# Mutating an antibody Fv against a Chloroflexota DUF4242 protein

The target is a DUF4242 domain-containing protein from a Chloroflexota bacterium, possibly a single domain of it: MNYYLAEMKLRVDAGSDLSWIRQVLDAACRRVDGASPGLKILSAVHIPDDGRLSCIVTAAGREDVQRLFDIALLPSARVLEVVDV

The starting Fv has a heavy chain (HC) and a light chain (LC), each numbered sequentially: VH: EVQLVESGGGLVQPGGSLRLSCAASGFTFSDSYLTWVRQAPGKGLEWIGYIAISTGRAYYASWAKSRSTISRDTSKNTVYLQMGSLRAEDMAVYYCARVGSSGTGEMDAWGQGTTVTVSS VL: AIRMTQSPSSFSASTGDRVTITCQASESVRKFVSWYQQKPGKAPKLLIYYASRLQSGVPSRFSGSGSGTDFTLTISSLQPEDFATYYCAQYYGETPDGYVFGGGTKVEIK

A model of the two together, with the target as the first chain:
């Protein structure tokens, strides 16, 4: 399993409840489970000042991470392989 | 101004095929998800599939998967629906719709639709 | 597959009436329900998303509520332009069915 950083623009209303973001990501994880075994979101943070979502994902490959976000119907993500330090 | 314009409808024969186009303008196409939804005369809305423009991957309703292809041409800002083995129940208005950028899945822009009639 | 059941399927109302339309999902869809208005010969138009958020340009007489399986679209004071068919829809249910629409609710002039 490899570590990936996924970043995307995701504007949210100021002061709004953001729990929907994790719910969307969790729903997408369940949908890819059979096709991308071992895919997990280790962390997801929204950066309000930038209007960006940043996720650390373990997956077999970059394509599995892209499929996750396609199924989540979330904005196009920049996906980079990263290493744990 | 967001616009979606469907075309390619018309009269088709049973067992034949259709190829519909949806031309998009007024928004960033490359980051979008576009859906196809149809409506038979006097009936409700039925989802067919969507395409992620950035990756070109398409996802289909179970009933549509075996006979449908959704594709895109980024140079023309256009999405296509091809469907084969047409039957009377495929007679419908076919809409394309954009998934909004909220992240919650709503279809926030729709074309006016193109009509497919299946002859007997 | 997940089902979205709308009720009523149709009803008559007068201008000025408070109108309530319901949508019931066969499993939890949390708050991921959107509502669409469709007039005869026209494409659907988004009204409400995420159960209760009003789409830009939609009059404030429209509101939505609910979570889990039970959702409501309300028109606080029906206007002549509101006679139409209304659909609910969802994508993010537990069962990976893609988009599923309700059967529609037609609001007619009394």
């Amino acid at each position: 399993m490899n570590y990936y950083l996924a970043e995307m623009k995701l504007r949210v209303d100021a002061g709004s409840d953001l729990s929907w973001i994790r719910q969307v990501l969790d729903a997408a994880c369940r949908r890819v489970d059979g096709a991308s075994p071992g895919l997990k979101i280790l962390s997801a943070v929204h950066i309000p000042d930038d209007g960006r979502l940043s996720c650390i994902v373990t997956a077999a490959g970059r394509e599995d991470v892209q499929r996750l976000f396609d199924i989540a119907l979330l904005p196009s993500a920049r996906v980079l392989e990263v290493v744990d330090v | 101004e967001v616009q979606l314009v469907e075309s390619g409808g018309g009269l088709v024969q049973p067992g034949g095929s259709l190829r519909l186009s949806c031309a998009a303008s007024g928004f960033t196409f490359s980051d979008s998800y576009l859906t196809w939804v149809r409506q038979a005369p006097g009936k409700g809305l039925e989802w067919i599939g969507y395409i992620a423009i950035s990756t070109g991957r398409a996802y289909y309703a179970s009933w549509a998967k075996s006979r449908s292809t959704i594709s895109r041409d980024t140079s023309k800002n256009t999405v296509y629906l091809q469907m084969g083995s047409l039957r009377a129940e495929d007679m419908a208005v076919y809409y394309c719709a954009r998934v909004g950028s909220s992240g919650t899945g709503e279809m926030d822009a729709w074309g006016q639709g193109t009509t497919v009639t299946v002859s007997s | 597959a997940i089902r979205m059941t709308q009720s009523p399927s149709s009803f008559s109302a007068s201008t000025g009436d408070r109108v309530t339309i319901t949508c019931q999902a066969s499993e939890s869809v949390r708050k991921f329900v959107s509502w669409y208005q469709q007039k005869p010969g026209k494409a659907p138009k988004l009204l409400i998303y995420y159960a209760s958020r009003l789409q830009s340009g939609v009059p404030s007489r429209f509101s939505g509520s609910g979570s889990g399986t039970d959702f409501t679209l309300t028109i606080s004071s029906l206007q002549p332009e509101d006679f139409a068919t209304y659909y609910c829809a969802q994508y993010y249910g537990e069962t990976p069915d893609g988009y599923v629409f309700g059967g529609g609710t037609k609001v007619e002039i009394k």

The site has two parts. The HC mainly meets target F69 to L74, where a helix runs into a loop, while the LC also covers the target helix bearing W20, Q23, V24, A27, R30 and R31. All structures here are predictions, and the binding outcomes are computed from them, not measured.

## HC Y59K, HC T104F, LC E94Y

Q: HC Y59 rests on target D70 and I71, HC T104 touches target W20, and LC E94 pairs with target R30. What does replacing them do?

A: The variant is predicted to bind much more weakly, in a different pose. HC K59 pairs with target D70, but HC F104 and LC Y94 land elsewhere. The new salt bridge apparently cannot offset the lost contacts.

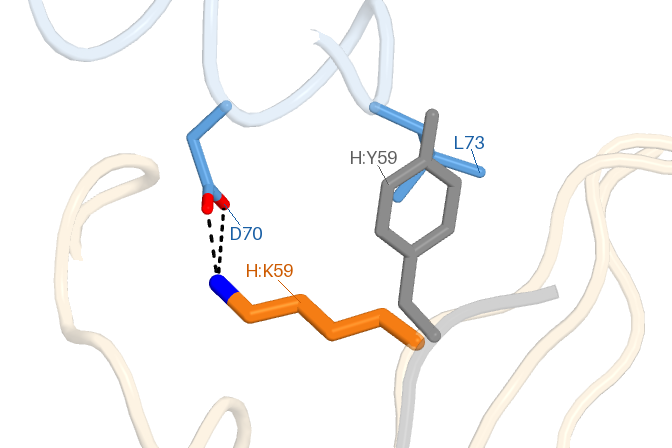
HC Y59K by target D70 and L73, overlaid, with the old side chain gray, the new orange and the target blue. Each close-up shows one of several predicted models, with close polar atoms joined by dashes; a bond that most other predictions lack is treated as absent in the text.

## HC V99M, LC R30G, LC P96S

Q: HC V99 contacts target L73, LC R30 target Q23, and LC P96 target R31. How do these substitutions fare?

A: They are predicted to be harmless, without gain, so the start remains the running best. Methionine preserves the nonpolar contact with target L73. The two LC contacts fade, suggesting they are peripheral.

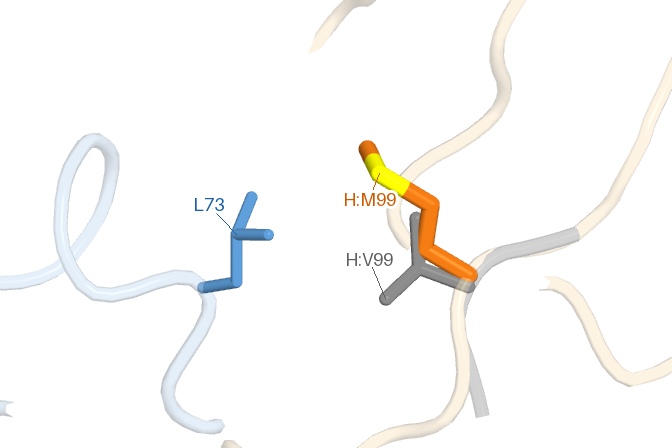
HC V99M beside target L73.

## HC S54K, LC F32T

Q: HC S54 grazes target D70 and S76, while LC F32 covers target W20, Q23 and V24. What follows from changing both?

A: Predicted binding weakens sharply. HC K54 reaches target S76, but LC T32 makes no lasting contact, probably being too short to span the helix surface.

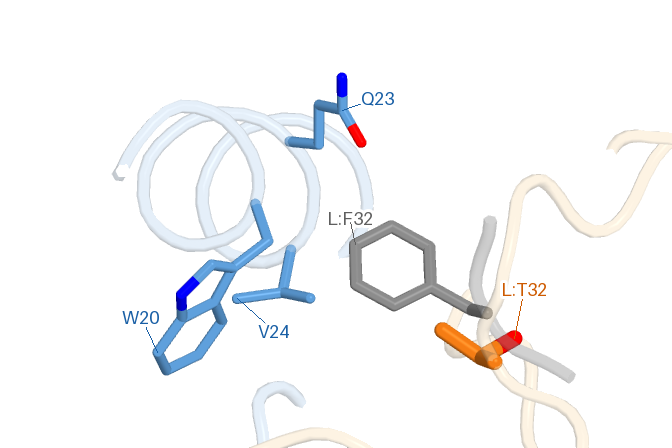
LC F32T with target W20, Q23 and V24.

## HC Y50L, HC R57K, LC Y92F

Q: HC Y50 and LC Y92 hydrogen-bond to the target backbone at D70 and A72 respectively, and HC R57 pairs with target E63 and D70. What happens here?

A: The set is predicted to be very damaging. Both hydroxyl bonds vanish, HC K57 forms no salt bridge, and HC T55 loses its bond to target D70. Disrupted bonding around that aspartate is a plausible cause.

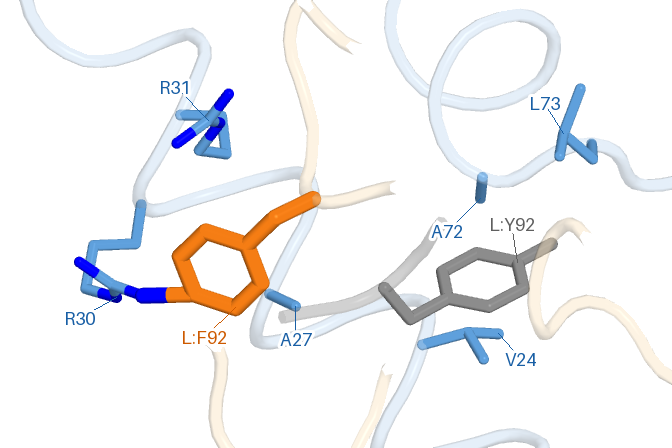
LC Y92F near target V24, A27, R30, R31 and A72.

## HC T55K, HC Y59K

Q: HC T55 hydrogen-bonds to target D70, and HC Y59 lies against it. Do lysines suit this acidic spot?

A: The variant is predicted to bind far more weakly, and no reliable pose emerges. Close fit may matter more here than opposite charge.

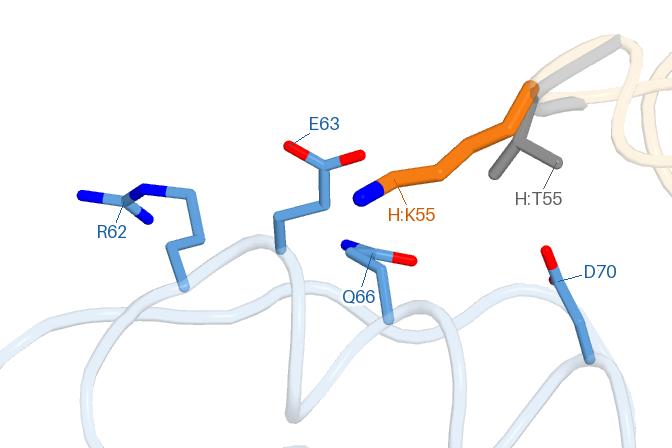
HC T55K overlaid near target E63, Q66 and D70.

## HC Y50K, HC G103N, LC Y50W

Q: HC Y50 contacts target D70 and L73, HC G103 skims target A72 to L74, and LC Y50 leans on target W20. What is the effect?

A: These mutations are predicted to weaken binding. HC N103 adds bonds to the target backbone, and HC K50 keeps the one at D70. However, HC K50 leaves target L73 and LC W50 leaves target W20, so lost packing may outweigh the gains.

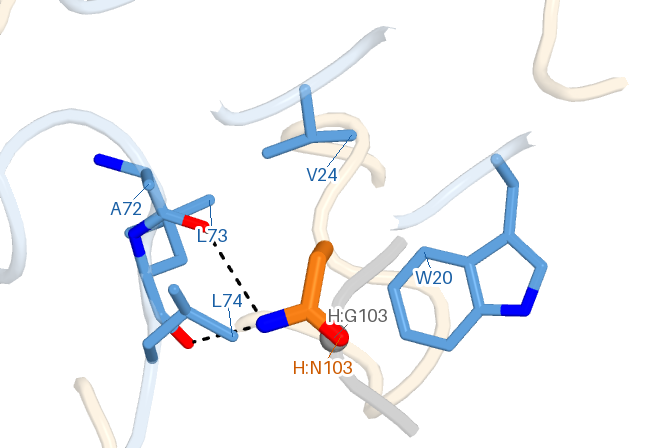
HC G103N among target W20, V24, A72, L73 and L74.

## HC Y33K, HC S101R, LC Y50F

Q: HC Y33 bonds to the target backbone at F69 and L74, HC S101 brushes target L10, and LC Y50 meets target W20. How does this trio compare?

A: It is predicted to be tolerated, though no better, and is not kept. HC K33 retains the target L74 bond, HC R101 reaches target P75, and LC F50 stays on target W20, which apparently needs no hydroxyl partner.

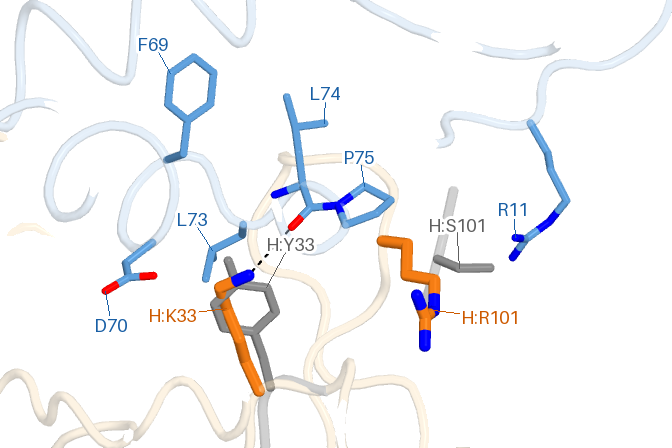
HC Y33K and HC S101R near target F69, D70, L73, L74 and P75.

## HC Y59I, LC G93F, LC E94I

Q: HC Y59 touches target D70 and I71, the LC G93 backbone bonds to target R31, and LC E94 pairs with target R30. What about three hydrophobic replacements?

A: They are predicted to be very harmful, leaving no dependable pose. Phenylalanine may crowd the helix, and isoleucine cannot form a salt bridge, but neither effect is isolated.

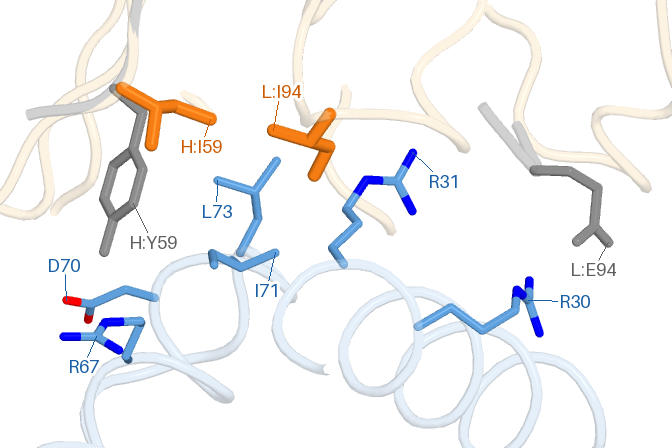
HC Y59I and LC E94I overlaid near target R30, R31, D70 and I71.

## HC Y50P, LC F32P, LC Y99W

Q: HC Y50 and LC Y99 flank target L73, and LC F32 sits on target W20, Q23 and V24. What do two prolines and a tryptophan do?

A: Much weaker binding is predicted. HC P50 cannot bond to target D70, LC P32 loses the helix, and LC W99 hardly reaches target L73. The prolines may also distort the binder's backbone.

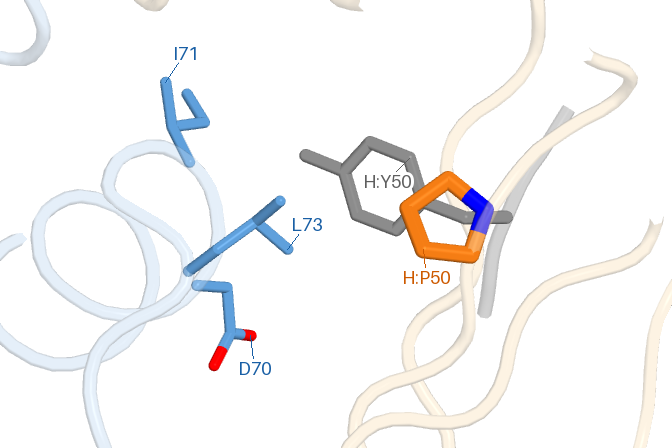
HC Y50P with target D70, I71 and L73.

## HC D31I, HC Y50K, LC Y92R

Q: HC D31 grazes target S76, HC Y50 meets target D70 and L73, and LC Y92 touches target V24, A27 and A72. What results?

A: The combination is predicted to weaken binding greatly, with no trustworthy pose. The HC Y50 ring is gone again, and LC R92 could be repelled by target R30 and R31.

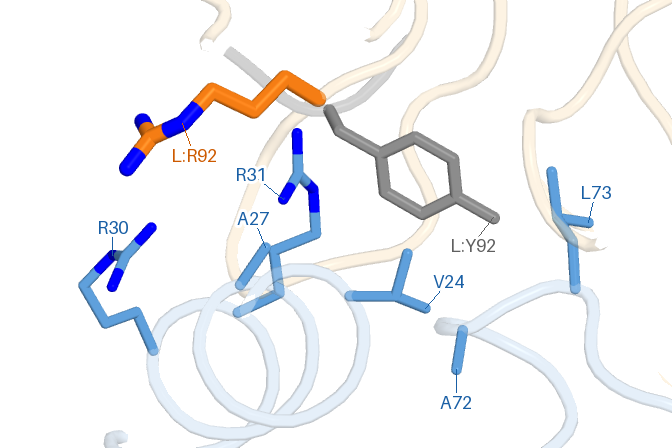
LC Y92R overlaid near target V24, A27, R30, R31 and A72.

## HC D31S, LC G93A, LC Y99F

Q: HC D31 lies near target S76, LC G93 bonds to target R31 through its backbone, and LC Y99 touches target L73. How do these modest changes fare?

A: The variant is predicted to bind more tightly and becomes the running best. LC A93 keeps that bond and nestles against target A27, A28 and I71, perhaps filling a small gap. LC F99 still meets target L73, which gains backbone bonds from HC S102 and G103, although LC F32 slips off target W20 and Q23. No single mutation can be credited.

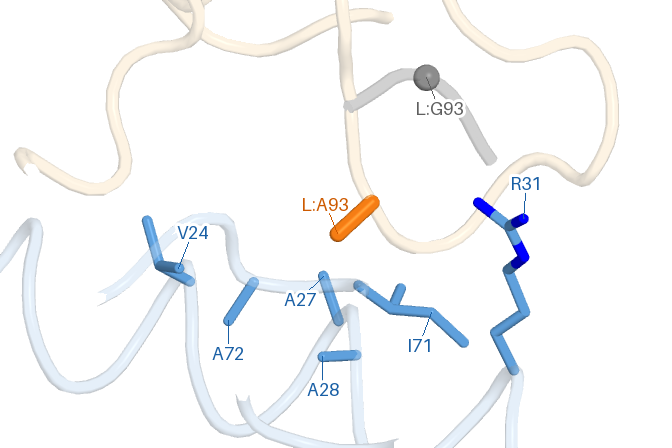
LC G93A overlaid near target A27, A28, R31 and I71.

## HC G100L, HC S102N

Q: HC G100 skims target L73, and HC S102 bonds to it backbone to backbone. What do larger side chains do?

A: The pair is predicted to be advantageous and is carried forward. Both positions keep the same contacts, and LC F32 regains target Q23. The contacts do little to explain the gain.

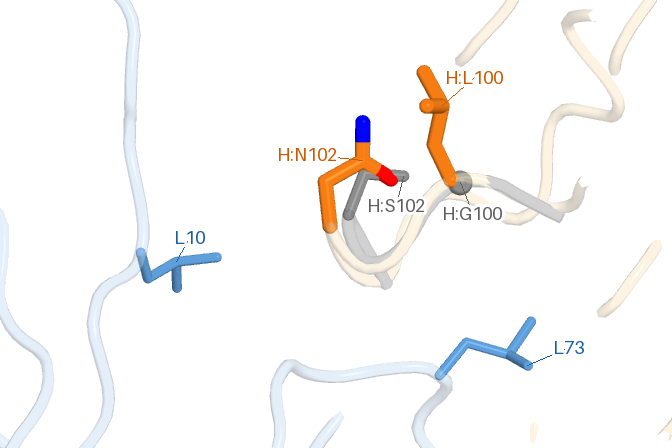
HC G100L and HC S102N near target L10 and L73.

## LC Y50D, LC A93D, LC T95Q

Q: LC Y50 touches target W20, LC A93 meets target A27, A28 and I71, and the LC T95 backbone bonds to target R31. What do these polar replacements bring?

A: They are predicted to be strongly damaging and are dropped. LC D50 leaves target W20, while LC D93 and Q95 only brush target R31. Aspartate probably suits neither nonpolar patch.

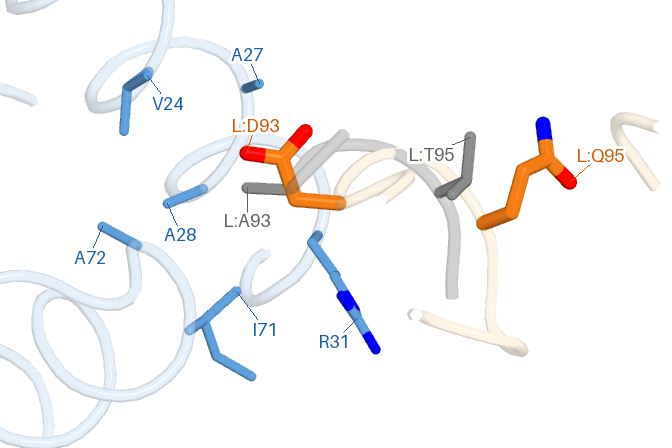
LC A93D and LC T95Q near target A27, A28, R31 and I71.

## HC Y33H, LC R53V, LC Y91G

Q: HC Y33 bonds to target F69 and L74, LC R53 grazes target D17 and W20, and LC Y91 engages target R31, I71 and L73. What happens when all three shrink?

A: Predicted binding is far weaker. HC H33 keeps the target L74 bond, but LC V53 and G91 lose contact. Since an earlier variant tolerated losing HC Y33, the missing LC Y91 ring is the likelier cause.

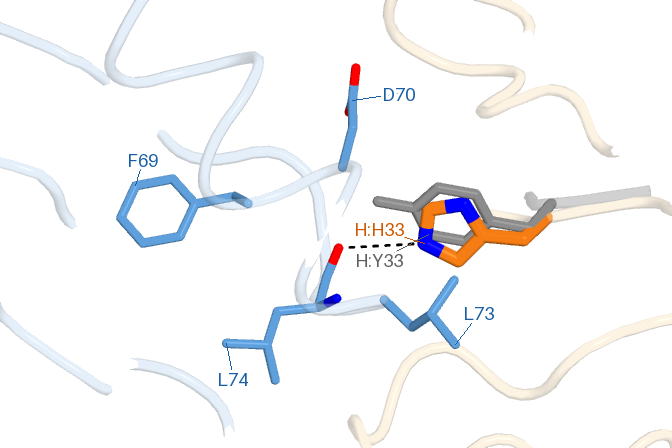
HC Y33H with target F69, D70, L73 and L74.

## HC R57S, LC Y92N, LC G98A

Q: In the running best, HC R57 pairs with target E63, LC Y92 contacts target A27 and R30, and LC G98 has no stable target contact. What is the result?

A: The mutations are predicted to strengthen binding and are kept. The new residues make little or no contact, yet HC T55 settles on target D70, LC F32 on target W20 and LC Y91 on target V24. Smaller side chains at HC 57 and LC 92 may let their neighbours fit better.

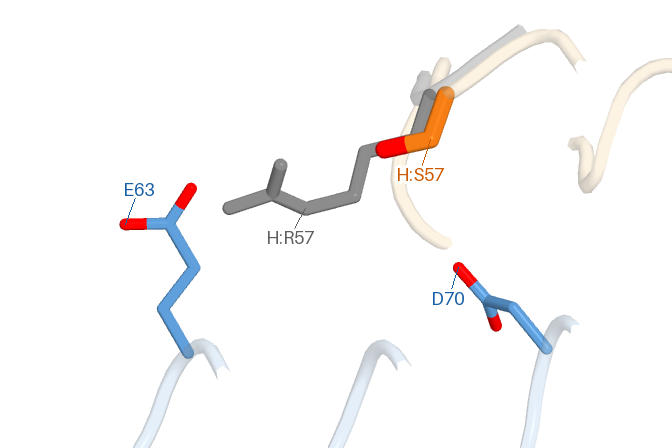
HC R57S near target E63 and D70.

## The resulting design

The overall best carries HC D31S, R57S, G100L and S102N with LC Y92N, G93A, G98A and Y99F. It has a confidently modelled interface and is predicted to bind much more tightly than the start: VH: EVQLVESGGGLVQPGGSLRLSCAASGFTFSSSYLTWVRQAPGKGLEWIGYIAISTGSAYYASWAKSRSTISRDTSKNTVYLQMGSLRAEDMAVYYCARVLSNGTGEMDAWGQGTTVTVSS VL: AIRMTQSPSSFSASTGDRVTITCQASESVRKFVSWYQQKPGKAPKLLIYYASRLQSGVPSRFSGSGSGTDFTLTISSLQPEDFATYYCAQYNAETPDAFVFGGGTKVEIK

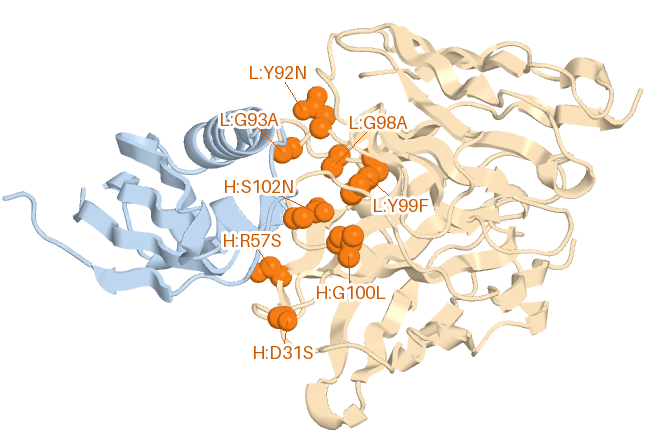
The final complex, with the target pale blue, the binder pale orange and mutated side chains as orange spheres.

## What this target wants from a binder

Around target D70 to L74, the predictions favor tyrosines at HC 50, HC 59 and LC 91, combining packing with hydrogen bonds, and threonine at HC 55. HC Y33 also bonds here, though lysine is tolerated in one combination. Target L73 suits nonpolar partners at HC 99 and LC 99, plus backbone bonds from HC 102 and 103.

On the other helix, they favor phenylalanine at LC 32, tyrosine or phenylalanine at LC 50, alanine at LC 93, and glutamate at LC 94 facing target R30. HC 57 and LC 92 can be small and polar.

They disfavor lysine at HC 50, 55 or 59, proline or glycine in place of contact rings, and bulk or charge at LC 93. Because every variant combines mutations, each positional preference remains an inference.